# Side-chain changes in a minibinder against a bacterial toxin 28 domain

The target is a bacterial toxin 28 domain-containing protein from the Terrabacteria group.

Target sequence: MKNQQLVATKAVDKVDDVTNVNDPYNIAKQGGKHSGFYNEYAKKPDSQIRKGIESINKQISEHQKKIEAPQKFIPDFDNLDPRQQKALPDKWQSGINRQSEQKTISSSAKLIS

Starting binder: SEELRERIIENALQEMEPELDKVEAFAKEDASESESEEDEARRAAFLADYRQDLQEEFDEFVMEFRPSQ

Structure prediction before any mutation:
């Protein structure tokens, strides 16, 4: 399944992390996942890219706090059944994963340009 | 209770709007004042696709969160 994509990238990519096939920046630049984000954000001035990264970091931190202590944000979280107790943090984690990839794309664009 | 569960679902839905607002603001901020109709259309399509992706993620969460099968 997902492992089928990973094998080829490690054996070939010795020169530069930017050329890694699993690199979110290269995937987005080549028309894959996050390509729309790349086209809208990665070409902007460095000052705007920095503001975007700061906003992404803030959103990631907010979700991390919810995952770390859900009961602070959801009264009676402990009364949910185990499937619900897993599903809600999993949703917050999915948001973190998406935004972490966007942050990588933004950071890589800033370094290269 | 059922009310708690539905409130959690509603809150999860509403979490989409701040992310969409920030993505839209970044896409539009510092855009050239002479931006073309093609650029505006591309941005609108990007935002619509982004919203669709968030909606699909939310729908998957609801399917897992609600007790009904």
């Amino acid at each position: 399944m997902k492992n089928q994509q990973l094998v080829a990238t490690k054996a070939v990519d010795k020169v530069d992390d930017v050329t890694n096939v699993n690199d979110p920046y290269n995937i987005a630049k080549q028309g894959g996942k996050h390509s729309g984000f790349y086209n809208e954000y990665a070409k902007k001035p460095d000052s705007q890219i920095r503001k975007g990264i700061e906003s992404i970091n803030k959103q990631i931190s907010e979700h991390q706090k919810k995952i770390e202590a859900p009961q602070k944000f959801i009264p009676d979280f402990d009364n949910l059944d185990p499937r619900q107790q897993k599903a809600l943090p999993d949703k917050w984690q999915s948001g973190i994963n998406r935004q972490s990839e966007q942050k990588t794309i933004s950071s890589s664009a800033k370094l290269i340009s | 209770s059922e009310e708690l569960r539905e409130r959690i679902i509603e809150n999860a839905l509403q979490e989409m709007e701040p992310e969409l607002d920030k993505v839209e603001a970044f896409a539009k901020e510092d855009a050239s004042e002479s931006e073309s109709e093609e650029d505006e259309a591309r941005r609108a399509a990007f935002l619509a696709d982004y919203r669709q992706d968030l909606q699909e993620e939310f729908d998957e969460f609801v399917m897992e969160f609600r007790p009904s099968q």

Every structure and binding outcome here is computed, and none comes from a measurement.

## Helix 1 and the central loop

The first mutant combines p.Glu19Lys and p.Ala27Asp in helix 1. In the starting binder, our reference, Glu19 forms a salt bridge with target Arg98, and Ala27 grazes target Glu40, Tyr41 and Lys44. In the model, the pair renders the binder far less sticky. No reliable pose emerges. Either change could bring like charges together, lysine near Arg98 or aspartate near Glu40.

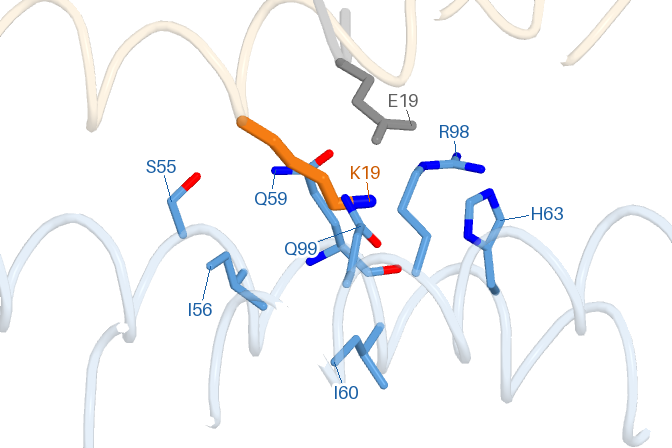
The p.Glu19Lys change, overlaid on the reference pose near target Gln59, Arg98 and Gln99, with the old side chain gray, the new one orange and target residues blue. Each close-up shows one of several predicted models, with close polar atoms joined by dashes; some don't hold up in repeat predictions, and the text doesn't count them.

The next mutant carries p.Ala27Ile and p.Glu29Ile. Ala27 makes only glancing contact, whereas loop residue Glu29 pairs with target Lys51, rests against Gln48 and has a backbone hydrogen bond to Lys44. This variant is predicted to bind less strongly. Ile27 meets target Glu40 and Ile29 meets Lys44, so nonpolar packing against charged residues may be a poor trade for a salt bridge.

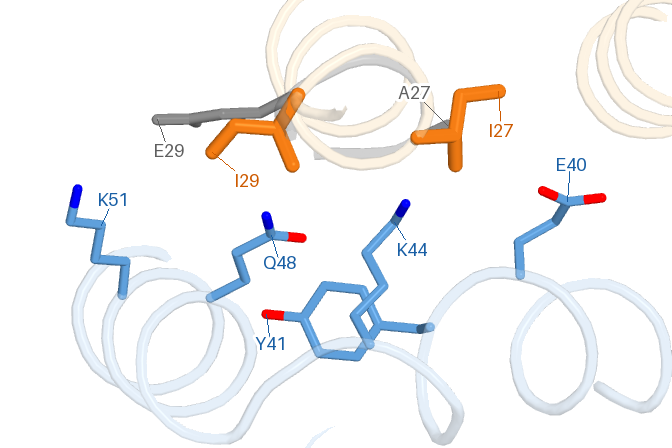
The p.Ala27Ile and p.Glu29Ile changes with target Glu40, Tyr41, Lys44, Gln48 and Lys51.

In helix 1, p.Glu15Trp replaces a glutamate that pairs with target Lys66 and hydrogen-bonds to Trp92. We would expect much weaker binding than the reference's. The complex has no dependable pose, perhaps because a bulky, neutral ring fits badly beside target Lys66 and Lys91.

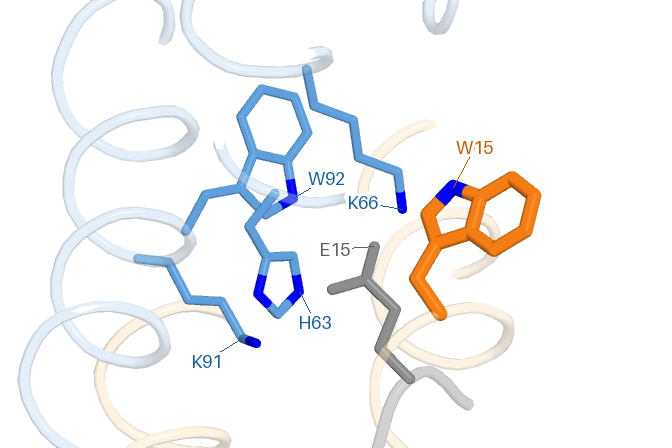
The p.Glu15Trp change, overlaid on the reference pose beside target His63, Lys66, Lys91 and Trp92.

Near the start of that helix, p.Arg5Thr shortens a side chain that hydrogen-bonds to target Gln84. The change renders the modelled binder stickier, and this mutant becomes the reference. Thr5 keeps the bond, possibly at a lower cost in flexibility than arginine. The contacts do not clearly explain the gain, since the binder loses its Glu15 bond to target Trp92 and its Lys22 packing against Gln59.

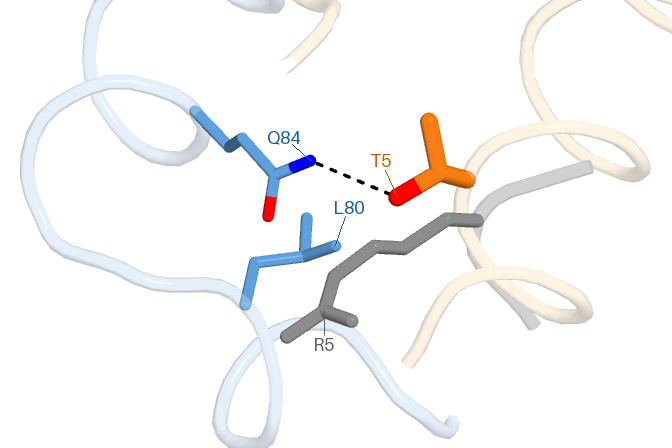
The p.Arg5Thr change with target Leu80 and Gln84.

## Helix 2 and its neighbours

The following mutant joins p.Glu19Asn with p.Phe65Ser. Glu19 engages target Arg98 and Gln99, while Phe65, at the end of helix 2, lies against Leu80, Gln84 and Ala87. The variant probably binds far less strongly, according to the prediction. Asn19 only brushes the target, and Ser65 retains just a backbone bond to target Gln84. Losing either the charge pair or the aromatic packing could be responsible.

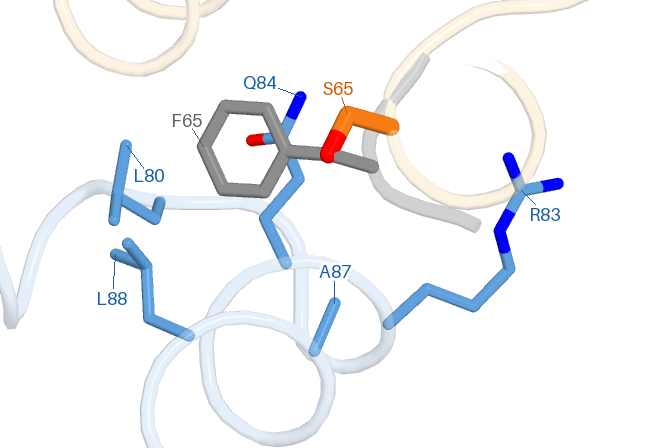
The p.Phe65Ser change with target Leu80, Gln84, Ala87 and Leu88.

In the C-terminal tail, p.Ser68Ala removes the hydroxyl from a residue that skims target Arg83. We would expect binding on par with the reference, which is retained. Ala68 makes no lasting contact, suggesting that this position contributes little.

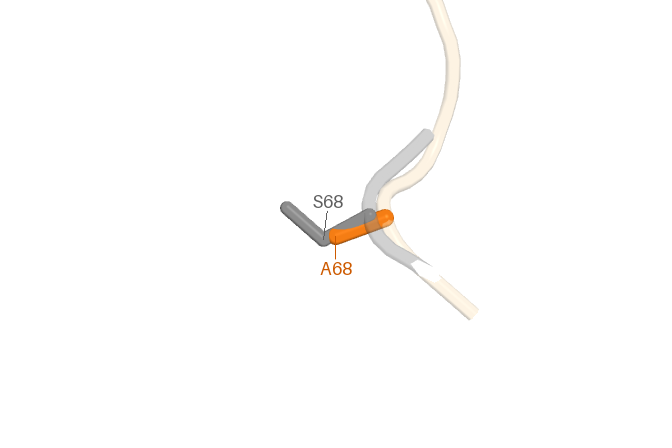
The p.Ser68Ala change, with no target residue near enough to draw.

Another mutant combines p.Phe26Lys, p.Asp49Glu and p.Ser68Ala. Phe26 in helix 1 lies against target Tyr41, Lys44 and Gln48, Asp49 in helix 2 grazes His34 and Gly36, and Ser68 skims Arg83. The trio renders the binder stickier in the model, and all three changes enter the reference.

Glu49 now hydrogen-bonds to the backbone of target Ser35, Gly36 and Phe37. Its extra methylene plausibly lets the carboxylate reach the exposed amides at the start of that target helix. Lys26 meets target Ser55, Ala68 stays peripheral, and binder Arg43 gains a salt bridge to target Glu40. Binder Glu15 and Glu19 lose their salt bridges, so those pairings appear dispensable here. The Glu49 bonds are an attractive explanation, but that change is not tested alone.

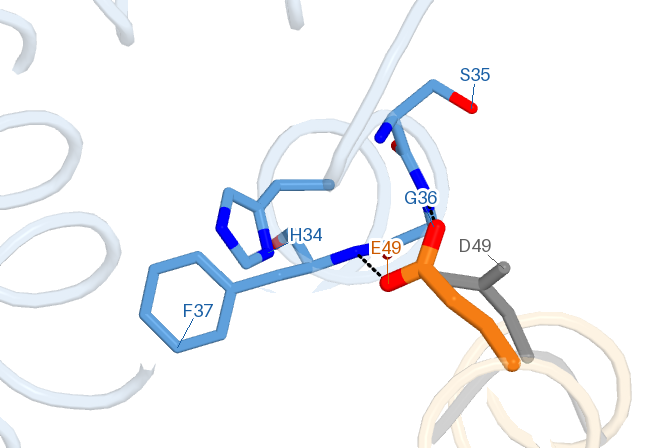
The p.Asp49Glu change with target His34, Ser35, Gly36 and Phe37.

The changes p.Leu4Glu, p.Glu49Ser and p.Phe61Tyr span both helices. Leu4 contacts target Asp76 and Leu80, Glu49 holds the backbone from Ser35 to Phe37, and Phe61 packs against Ala87, Leu88 and Lys91. This variant is predicted to bind far less strongly. No trustworthy pose results. Serine may be too short for the backbone bonds, glutamate may repel target Asp76, or the tyrosine hydroxyl may crowd a snug site.

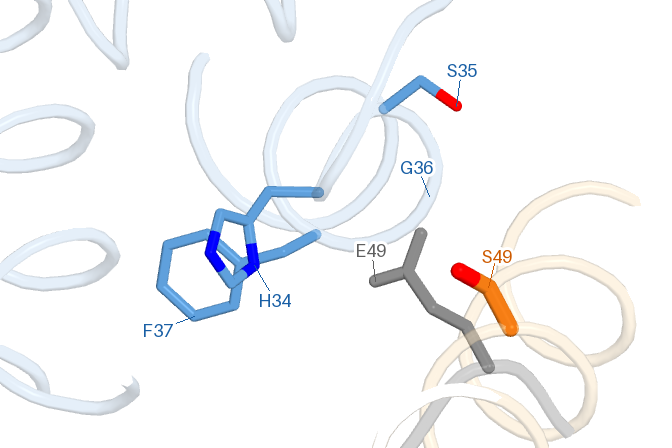
The p.Glu49Ser change with target His34, Ser35, Gly36 and Phe37.

The next combination is p.Ala27Gly, p.Phe46Leu and p.Phe61Tyr. Ala27 has a backbone bond to target Lys44, Phe46 in helix 2 covers Gly36, Phe37, Glu40 and Tyr41, and Phe61 covers Ala87, Leu88 and Lys91. We would expect far weaker binding than the reference's. The pose is again unresolved. Glycine may loosen helix 1, and leucine offers less surface than phenylalanine. Tyr61 is shared with the previous mutant, which makes it suspect without establishing its role.

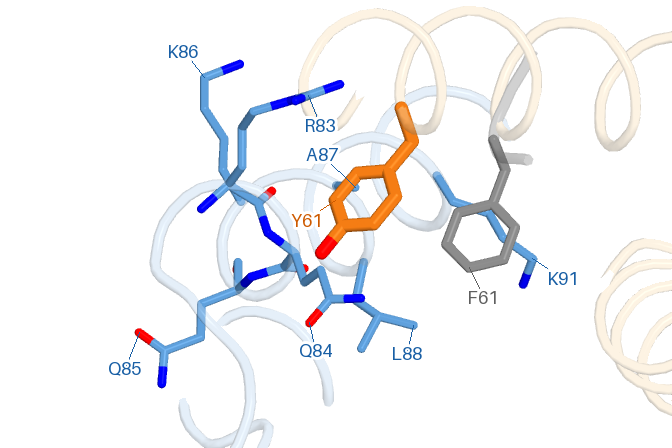
The p.Phe61Tyr change, overlaid on the reference pose near target Ala87, Leu88 and Lys91.

A further mutant carries p.Leu4Arg, p.Glu35Gly and p.Phe46Tyr. Leu4 touches target Asp76 and Leu80, loop residue Glu35 has no regular partner, and Phe46 covers the patch around target Phe37. The changes leave the modelled binder about as sticky as the reference and are not kept. Arg4 bonds to the backbone of target Asn79 and touches Leu80, Gly35 stays clear, and Tyr46 preserves the phenylalanine's contacts. A six-membered aromatic ring seems to suit this patch, although offsetting effects are possible.

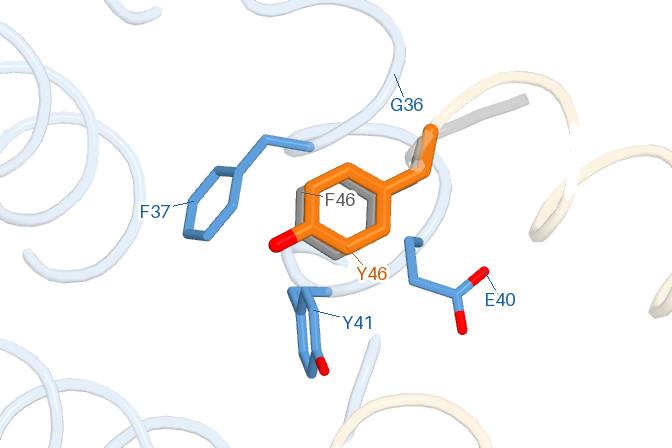
The p.Phe46Tyr change with target Gly36, Phe37, Glu40 and Tyr41.

## The binder's ends and the aromatic contacts

In the tail, p.Ala68Ile enlarges a residue that grazes target Arg83. The variant is predicted to bind about as strongly, and Ala68 stays. Ile68 finds no persistent partner, consistent with a position outside the interface.

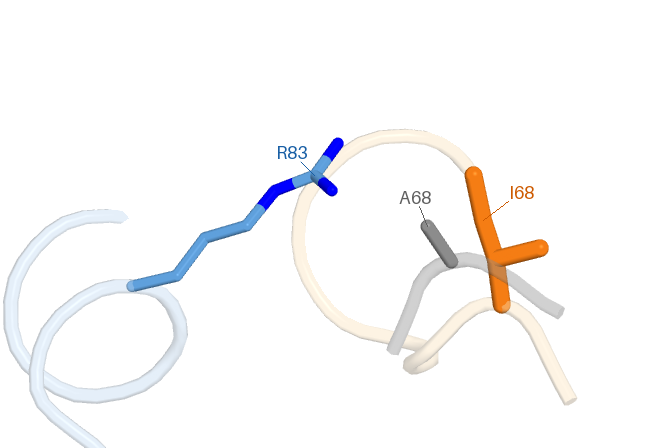
The p.Ala68Ile change with target Arg83.

The next mutant combines p.Glu29Gln, p.Ala31Ser and p.Phe65Ile. In the current reference, neither loop residue holds a steady contact, while Phe65 packs against target Leu80, Gln84, Ala87 and Leu88. We would expect weaker binding than the reference's. Gln29 and Ser31 remain unengaged. Ile65 makes backbone bonds to target Arg83 and Gln84 but packs only against Gln84. Reduced hydrophobic coverage is the likeliest cause, though the loop changes may contribute.

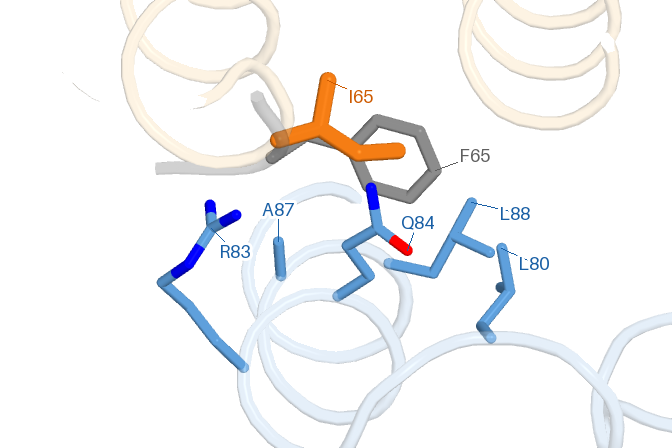
The p.Phe65Ile change with target Leu80, Arg83, Gln84, Ala87 and Leu88.

Near the N-terminus, p.Leu4Asn puts a polar group where leucine touches target Asp76 and Leu80. This renders the binder neither more nor less sticky in the model, and the reference stands. Asn4 only brushes Asp76, so the leucine's packing apparently adds little.

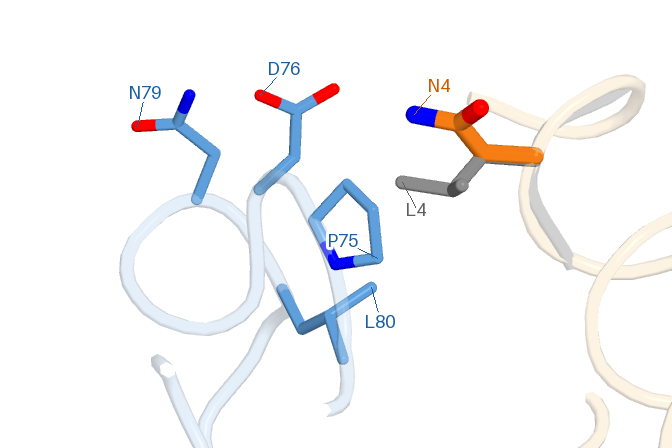
The p.Leu4Asn change with target Pro75, Asp76, Asn79 and Leu80.

In helix 2, p.Phe46His alters the ring covering target Gly36, Phe37, Glu40 and Tyr41. The variant probably binds less strongly, by the computed comparison. His46 touches the same four residues, so the contacts alone do not explain the loss. A smaller, more polar ring may bury this surface less effectively than phenylalanine or tyrosine.

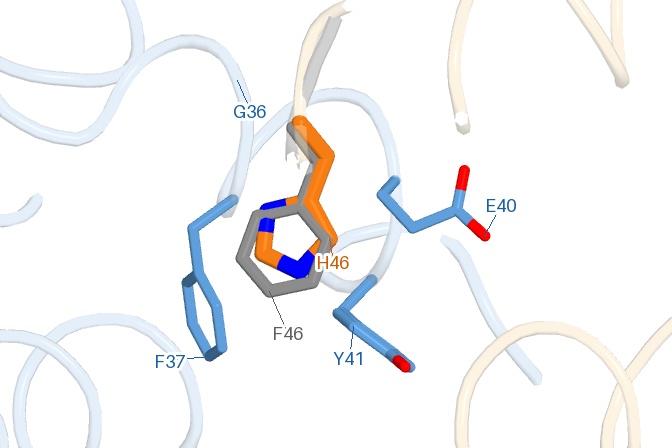
The p.Phe46His change with target Gly36, Phe37, Glu40 and Tyr41.

Farther along, p.Phe61Asp replaces the ring lying against target Ala87, Leu88 and Lys91. We would expect binding to be much weaker than the reference's. No reliable complex is obtained. Despite the nearby lysine, this site seems to need nonpolar bulk, which a short carboxylate cannot supply.

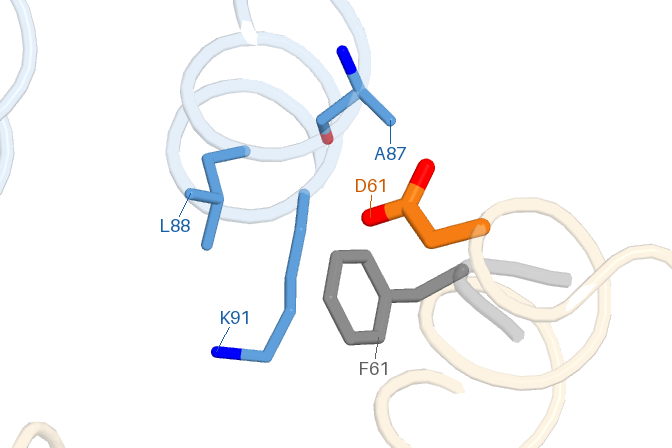
The p.Phe61Asp change, overlaid on the reference pose with target Ala87, Leu88 and Lys91.

## The surface around target Arg98

Three changes in helix 2 come together in p.Arg42Phe, p.Tyr50Trp and p.Met63Gln. Arg42 touches target Asn39 and the like-charged Lys43, Tyr50 packs against and hydrogen-bonds to Arg98, and Met63 skims Arg83. The set renders the modelled binder far less sticky. With no credible pose, the cause is uncertain. Tryptophan lacks the tyrosine hydroxyl and may be too large, while Phe42 puts a nonpolar ring at a polar edge.

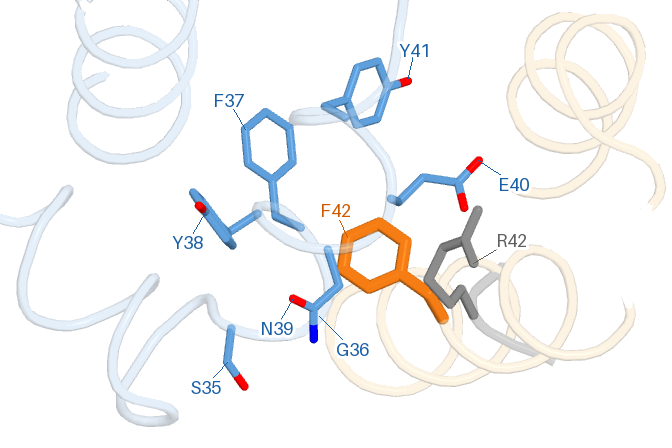
The p.Arg42Phe change, overlaid on the reference pose near target Gly36, Asn39 and Glu40.

Another mutant pairs p.Lys22Arg with p.Asp53Leu. Lys22 in helix 1 has no stable contact, and Asp53 in helix 2 rests against target Arg98 without forming a salt bridge. This variant is predicted to bind more strongly and becomes the reference. Arg22 hydrogen-bonds to target Ser55 and packs against Gln59, while Leu53 lies against Arg98, plausibly favoring its aliphatic stem. Binder Glu15 also gains a salt bridge to target Lys91, and Glu49 a bond to the His34 backbone. Either change could account for the gain.

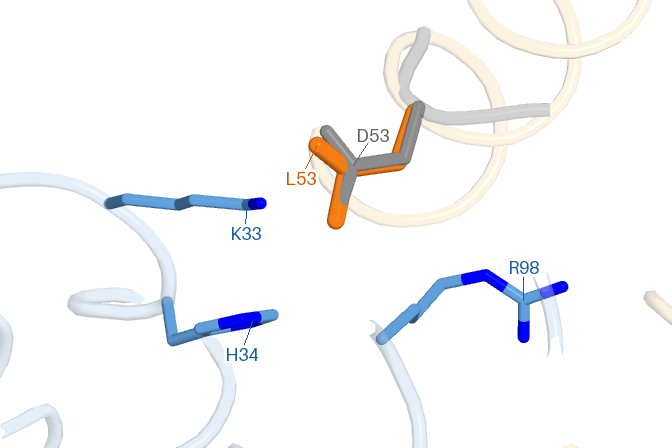
The p.Asp53Leu change with target Lys33, His34 and Arg98.

## The resulting interface

This last reference is the best design overall, with a confidently modelled interface and far stronger predicted binding than the start. It carries p.Arg5Thr, p.Lys22Arg, p.Phe26Lys, p.Asp49Glu, p.Asp53Leu and p.Ser68Ala.

Final binder: SEELTERIIENALQEMEPELDRVEAKAKEDASESESEEDEARRAAFLAEYRQLLQEEFDEFVMEFRPAQ

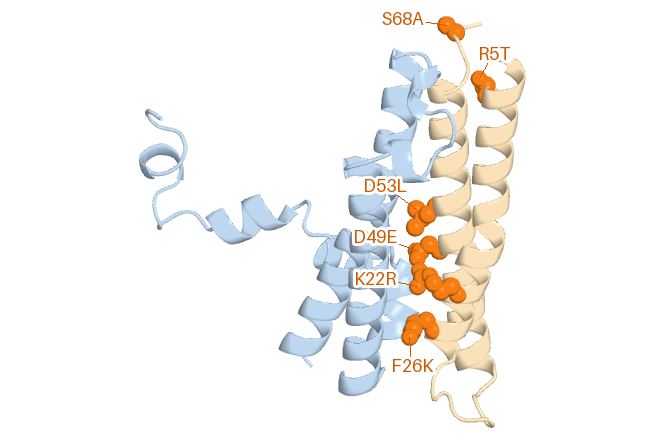
The final complex, with the target pale blue, the binder pale orange and side chains that differ from the start as orange spheres.

The predictions favor three aromatic anchors on helix 2. Phe46, or possibly tyrosine, covers the target patch from Gly36 to Tyr41, while Phe61 and Phe65 cover the surface around target Ala87 and Leu88. The evidence is most direct at positions 46 and 61, where single changes lower predicted binding.

Around these anchors, the favored design has a long carboxylate at position 49 for the target's His34 to Phe37 backbone, and Tyr50, Leu53 and Glu57 surrounding target Arg98. Helix 1 supplies threonine at position 5 for target Gln84, glutamate at 15 for Lys91 and arginine at 22 for Ser55. Support for positions 22, 49 and 53 comes only from combined changes.

Binder position 68 appears permissive, and position 4 tolerates asparagine and probably arginine. The predictions argue against smaller or more polar replacements for the anchors, apart from Tyr46, and against tryptophan at position 15. More tentatively, they disfavor tyrosine at 61 and replacing Glu19 with lysine or asparagine.